Designing a minibinder against an Aeromicrobium ACT domain protein

A histidine stands out on this target, an ACT domain-containing protein from Aeromicrobium. It offers hydrogen bonds from a helix beside a largely hydrophobic patch that extends onto neighboring strands. The binder is a 69-residue, three-helix miniprotein. None of these designs has been made or assayed; structures and outcomes alike are computed.

Target sequence: MNQQVRPRPAEAGPRAYVVTVSVTANDHGADLLTIASVLHRRGVQVVEADLARPVDGCRVFSATIVSDPARAWTVLRTLENRVDVLGADLFEALDTRVRLAS

Starting binder: SESSREVLIAIQKFDAFLSAVDRRAASMSPEERERLKARYVREAARYLGEGYSFEEAIARLRAEYLRSN

The two are predicted to dock like this:
């Protein structure tokens, strides 16, 4: 099968997504700021966030974001491509009320 | 939890700061603007490494930005 993985629900309104990012931990906390700058650049609204304590030199950041599907996928790909990111996941949160940030 | 709320507030305040930079640097090229914001990210990280809270780091960035512009 030769299908490209692309978001197709462009006609759907904003949805809630949970993005989870595993990063290498550092002493000066730049990991949270770097992730926040990515979210800012992509214009997504953040409605929940959590930053786990470091474990074995790694931290897990998770956030619930409100955006259209295309922006959510761009956030995932942007985070996955960073050298300090060990892994990232994105999934839709169906039970979260959302408000448009225009 | 309360720590999750603090993280959310920090992200929202940092987003607001970067948005203010975007507004005041509208005459810069997109590339110059992104480089400027990247400098602020590194500077904020330095403050955090010195033991300042997120709120204190953002306040210092805002003061520096206003002095520079």

Each round changes the baseline, meaning the best design so far. Changed residues are always the binder's.

1. L18F and F54E. L18 in helix 1 rests on target S37 and H40, and F54 in helix 3 covers target L32 and L33. Predicted binding against the baseline: a large advantage to the baseline. F18 keeps the same partners, but E54 has no lasting contact, and binder Q12 and K37 lose their hydrogen bonds to the target. A charge beside two leucines is the likelier culprit, though neither change is isolated.

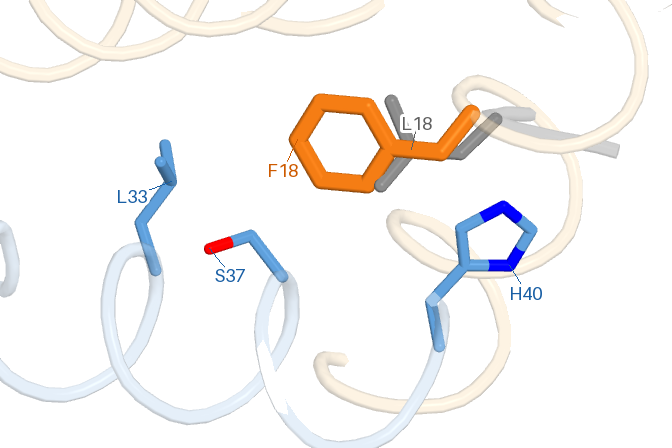
L18F near target L33, S37 and H40, with the old side chain gray, the new one orange and target residues blue. Each close-up shows one of several predicted models, with close polar atoms joined by dashes; only those that persist from model to model count as bonds in the text.

2. L8N. L8 in helix 1 lies along the target strand from V46 to A49. This variant is predicted to be a much weaker binder than the baseline. It has no reliable docked position, which suggests that a small polar amide cannot replace leucine's nonpolar cover of the strand.

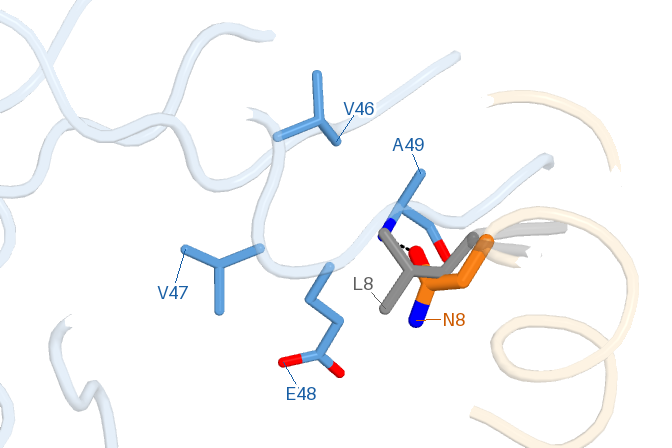
L8N beside target V46, V47, E48 and A49.

3. S4Y and L8F. In helix 1, S4 hydrogen-bonds to target D50, while L8 contacts target V46 to A49. The computed call on binding is strongly unfavorable. The binder's placement becomes uncertain. Either ring may be too bulky where the helix meets the strand.

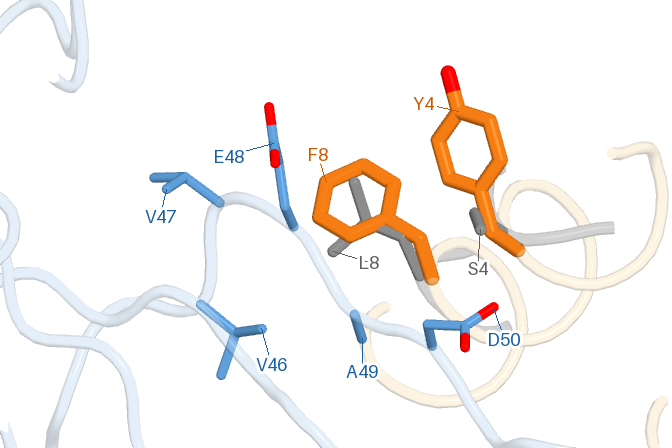
L8F and S4Y along target V46 to D50.

4. A44F and G49T. In helix 2, A44 touches target L33, and G49 grazes target D27 and H28. Predicted binding afterward: tentatively unchanged, so neither is kept. F44 still meets L33, and T49 finds no stable partner. Binder F14 gains packing while V7, I11 and L18 lose some, perhaps an even trade.

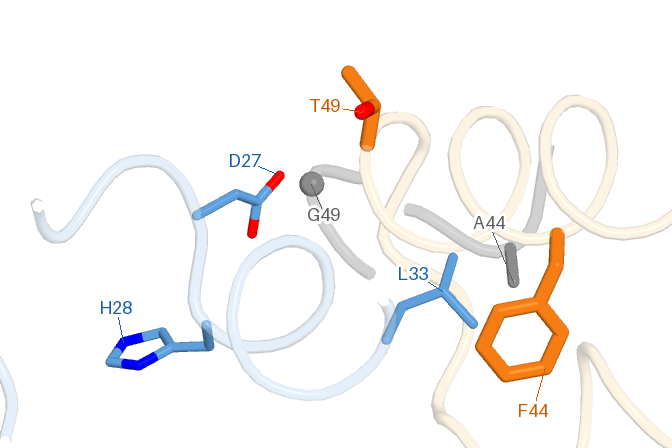
A44F and G49T with target D27, H28 and L33.

5. V41P and L48P. In helix 2, V41 skims target L33, T34 and S37, and L48 sits against target G29 and L33. As modelled, this variant may well bind far less tightly than the baseline. No convincing complex emerges. Proline cannot donate a backbone hydrogen bond, so the pair probably disrupts the helix.

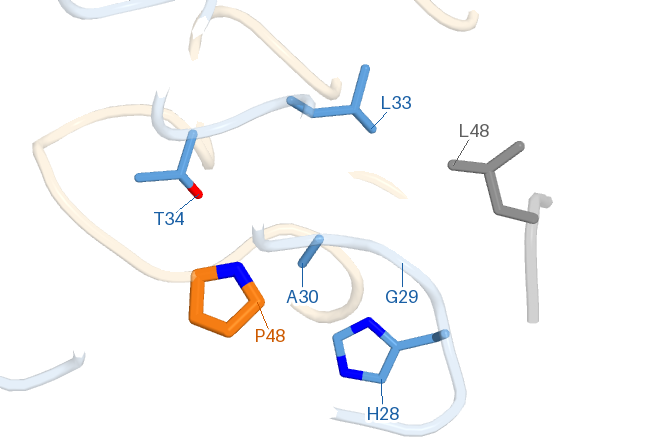
L48P overlaid on the earlier design's pose, near target H28, G29, A30, L33 and T34.

6. S4V. This replaces the serine that hydrogen-bonds to target D50. On its own, the change appears to disfavor predicted binding strongly. V4 now presses against D50, and binder V7 loses target L32. A plausible reading is that a branched, nonpolar side chain fits poorly against the aspartate and nudges the helix.

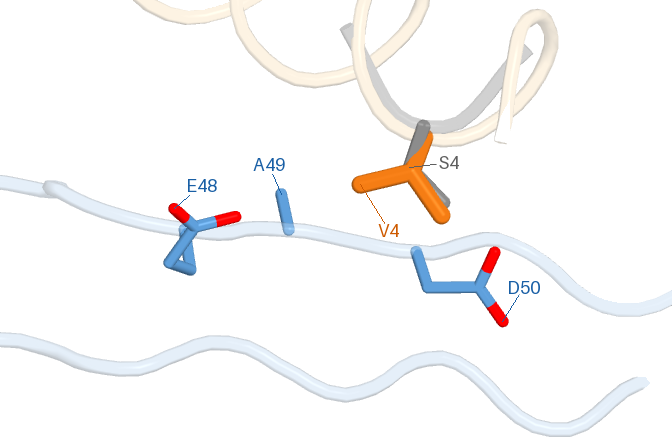
S4V beside target E48, A49 and D50.

7. V7F. V7 in helix 1 nestles among target L32, A49, D50 and L51. Modelled binding against the baseline: a tie, so valine stays. The ring keeps those partners and reaches target F61, but binder I11 loses target L32 and A36, among other shifts. It seems to compete with its neighbor for the same space.

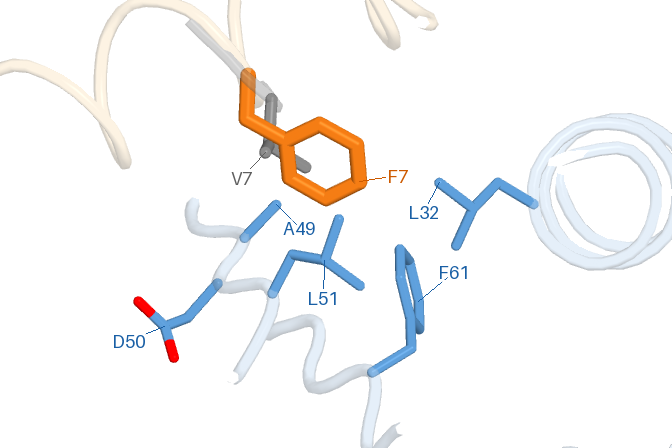
V7F among target L32, A49, D50, L51 and F61.

8. K13D and D15H. In helix 1, K13 has no persistent target contact, and D15 hydrogen-bonds to target H40. The variant is predicted to be a stronger binder than the baseline, and both changes carry forward. H15 bonds to the backbone of target A36 and lies against A36, L39 and H40. Binder S19 takes over hydrogen bonding to H40 from D22 and K37. The added packing could help, but so could the charge reversal at position 13.

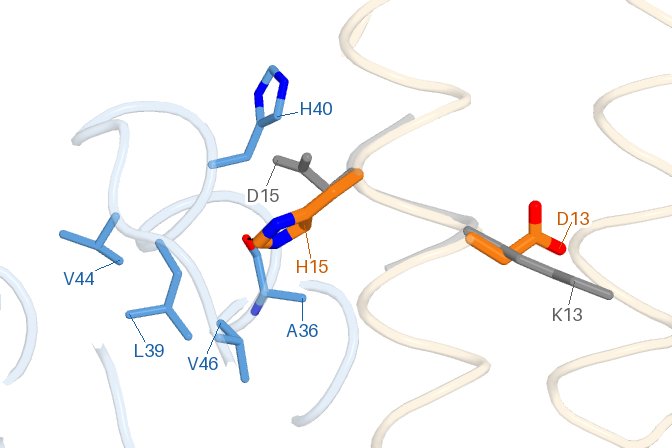
D15H and K13D with target A36, L39, H40, V44 and V46.

9. E2M. E2, in the binder's opening loop, makes no regular contact with the target. The computed call on binding is favorable, and M2 joins the baseline. Methionine has no settled partner in this model either, and the only gain is binder V7 touching target D50. The contacts do not really explain the result.

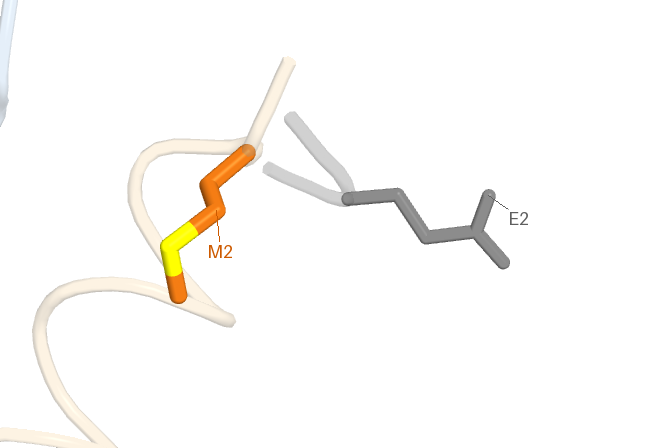
E2M with the old binder overlaid on the new pose and no target residue close enough to draw.

10. I58L. I58 in helix 3 does not consistently touch the target. Predicted binding afterward: tentatively reduced, so isoleucine stays. L58 makes no steady contact either. The interface offers no explanation, though altered packing within the binder is possible.

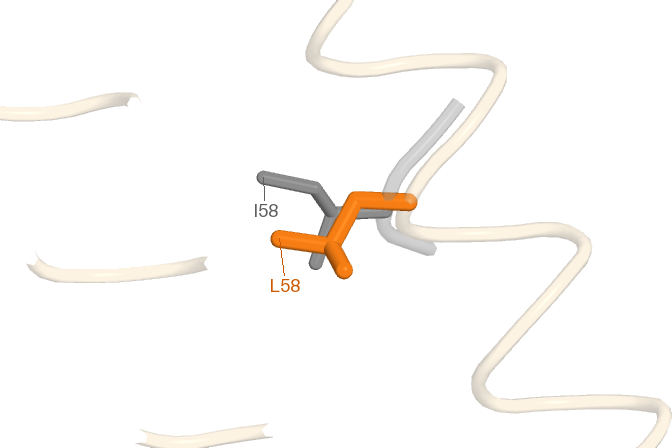
I58L, with no target residue near enough to show.

11. S4Y and E34W. S4 hydrogen-bonds to target D50, and E34 in helix 2 leans on target R41. The modelled variant may well bind much less tightly than the baseline. It cannot be placed with confidence. Tyrosine may crowd the strand, as suspected in round 3, but tryptophan also removes a charge complementary to R41.

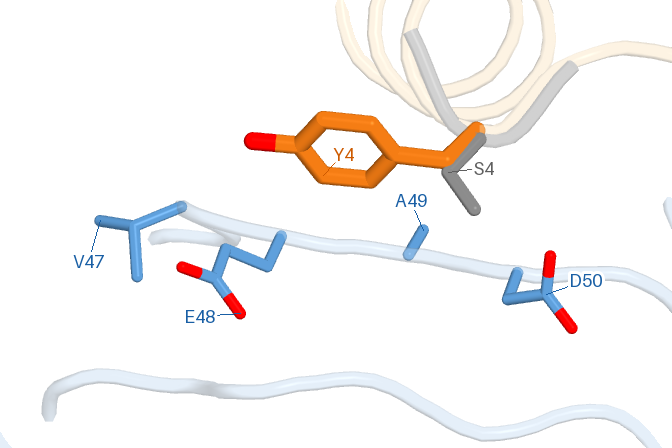
S4Y beside target V47, E48, A49 and D50.

12. S4A. Again the starting point is the serine bonded to target D50. By itself, the change appears neutral for predicted binding, and serine stays. A4 only brushes target A49 and D50. The hydrogen bond thus looks dispensable, pointing to size or shape as valine's problem in round 6.

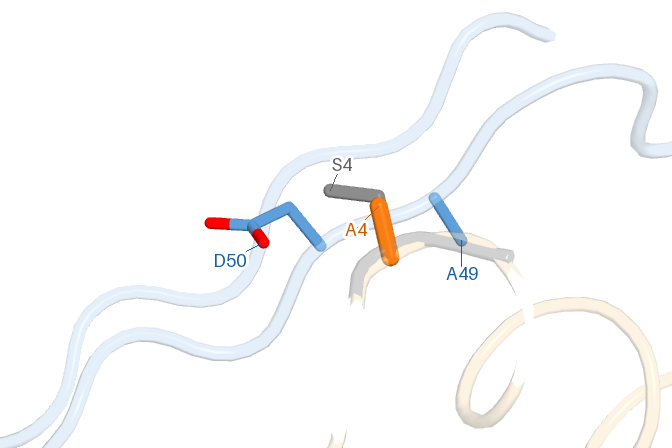
S4A next to target A49 and D50.

13. H15D. H15 contacts target A36, L39 and H40 and bonds to the A36 backbone. Predicted binding against the baseline: a tie, with histidine retained. D15 and binder K37 both regain hydrogen bonds to H40, perhaps offsetting the lost packing. This cautions against crediting histidine alone for round 8.

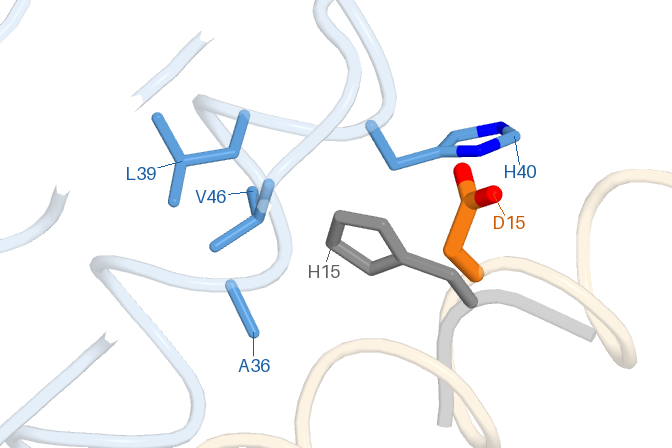
H15D with target A36, L39, H40 and V46.

14. F54L. F54 covers target L32 and L33. The variant is predicted to bind no differently from the baseline and is set aside. L54 holds both contacts, and binder L8 picks up target A49. Alongside round 1, this suggests that the position needs hydrophobic character more than an aromatic ring.

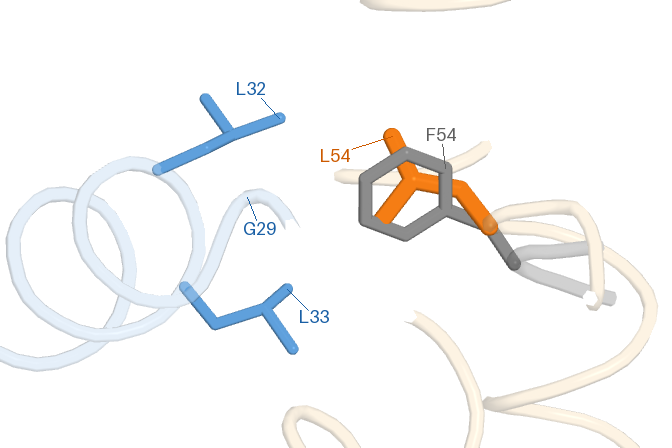
F54L near target G29, L32 and L33.

15. V7I. V7 touches target L32, A49, D50 and L51. The computed call on binding is neutral, and valine remains. Isoleucine meets the same residues. As with phenylalanine, the pocket seems to accept extra bulk without rewarding it.

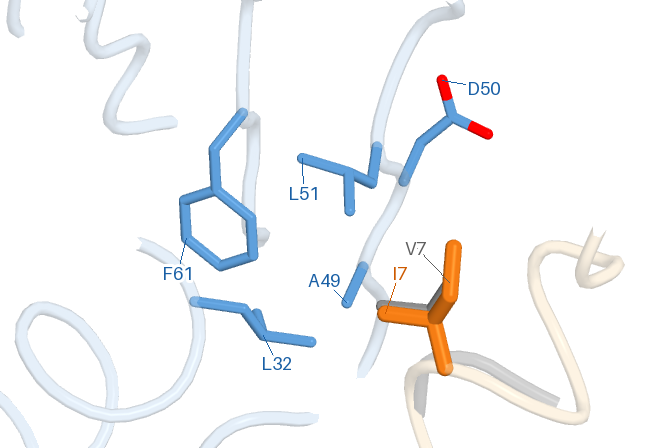
V7I among target L32, A49, D50, L51 and F61.

16. G49A. G49 in helix 2 is in glancing contact with target H28. Predicted binding afterward: tentatively unchanged, so glycine stays. The new methyl group settles against H28, but this peripheral contact is probably too small to matter.

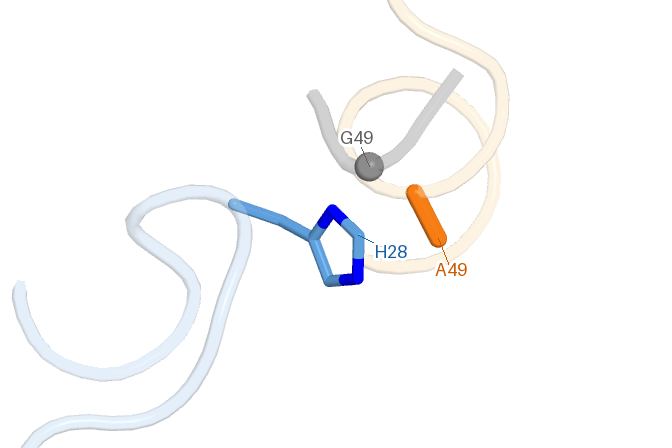
G49A beside target H28.

17. F14L. F14 in helix 1 rests on target L33. By prediction, this variant may well bind more tightly than the baseline, which it replaces. L14 spans target L33, A36 and S37, while binder M2 reaches target L32 and L8 gains target A49. Binder H15 trades its A36 and L39 contacts for a hydrogen bond to target H40. The smaller leucine probably lets the helix seat more snugly.

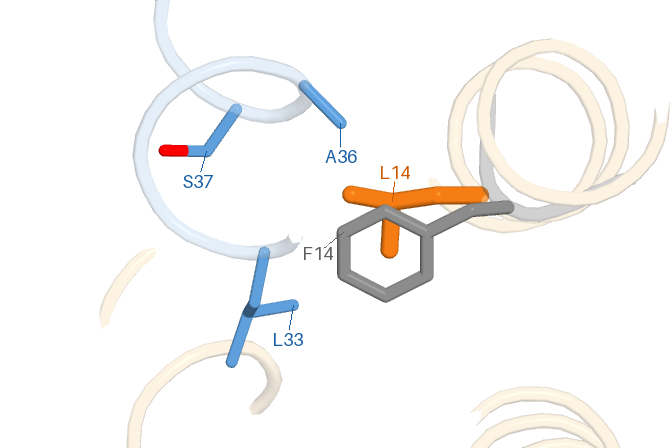
F14L against target L33, A36 and S37.

18. V41T. V41 in helix 2 now sits against target L33 and S37. On its own, the change appears neutral for modelled binding and is not kept. T41 retains L33, though both it and binder L14 lose S37. Threonine's valine-like shape may preserve enough of the fit.

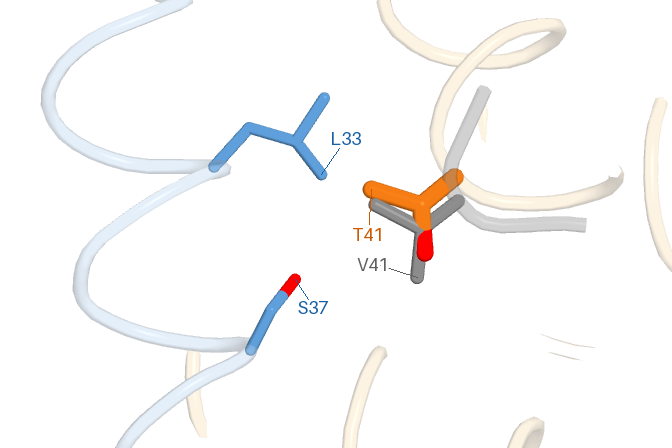
V41T with target L33 and S37.

19. L8P and H15D. L8 lines target V46 to A49, and H15 hydrogen-bonds to target H40. Predicted binding against the baseline: a large advantage to the baseline. No dependable bound arrangement is found. Since H15D is tolerated in round 13, albeit on an earlier baseline, proline is the likely cause, removing leucine's packing and distorting helix 1.

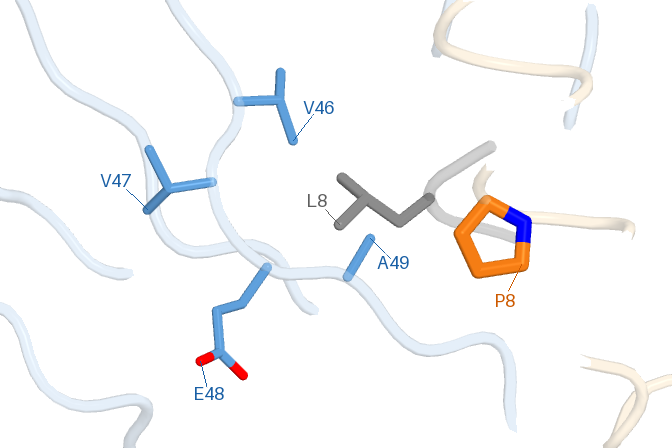
L8P overlaid on the earlier design's pose, beside target V46, V47, E48 and A49.

The best design comes from round 17. It carries E2M, K13D, F14L and D15H, and its predicted binding is far better than the starting design's, with a confidently modelled interface.

Final binder: SMSSREVLIAIQDLHAFLSAVDRRAASMSPEERERLKARYVREAARYLGEGYSFEEAIARLRAEYLRSN

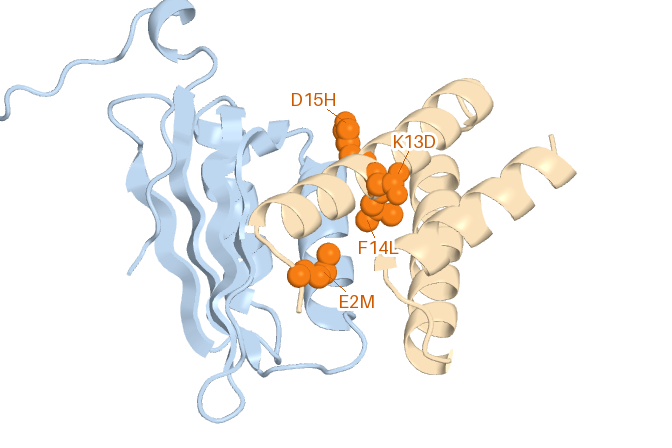
The whole final complex, with the target pale blue, the binder pale orange and side chains that differ from the start as orange spheres.

For this target, the predictions favor a hydrophobic stripe of medium-sized aliphatic side chains on helix 1. Binder V7 and L8 cover the target strand from V46 to L51, I11 reaches target L32, A36, V46 and F61, and L14 fits the target helix better than phenylalanine does. Binder V41, A44, L48 and F54 close around target L33. Position 7 accepts larger hydrophobes, 41 accepts threonine and 54 accepts leucine, whereas every variant lacking L8 fares far worse.

Around that core, the favored design is polar. Binder H15 and K37 hydrogen-bond to target H40, E34 pairs with target R41, Q12 bonds to the target's V46 backbone, and S1 bonds to target R53. Position 15 can be histidine or aspartate, and position 4 is best kept as small as serine or alanine. Methionine at 2 and isoleucine at 58 are preferred for less obvious reasons. The predictions argue against bulk at position 4, a polar residue at 8 and, with less certainty because those changes come in pairs, a charge at 54 or prolines in the contacting helices.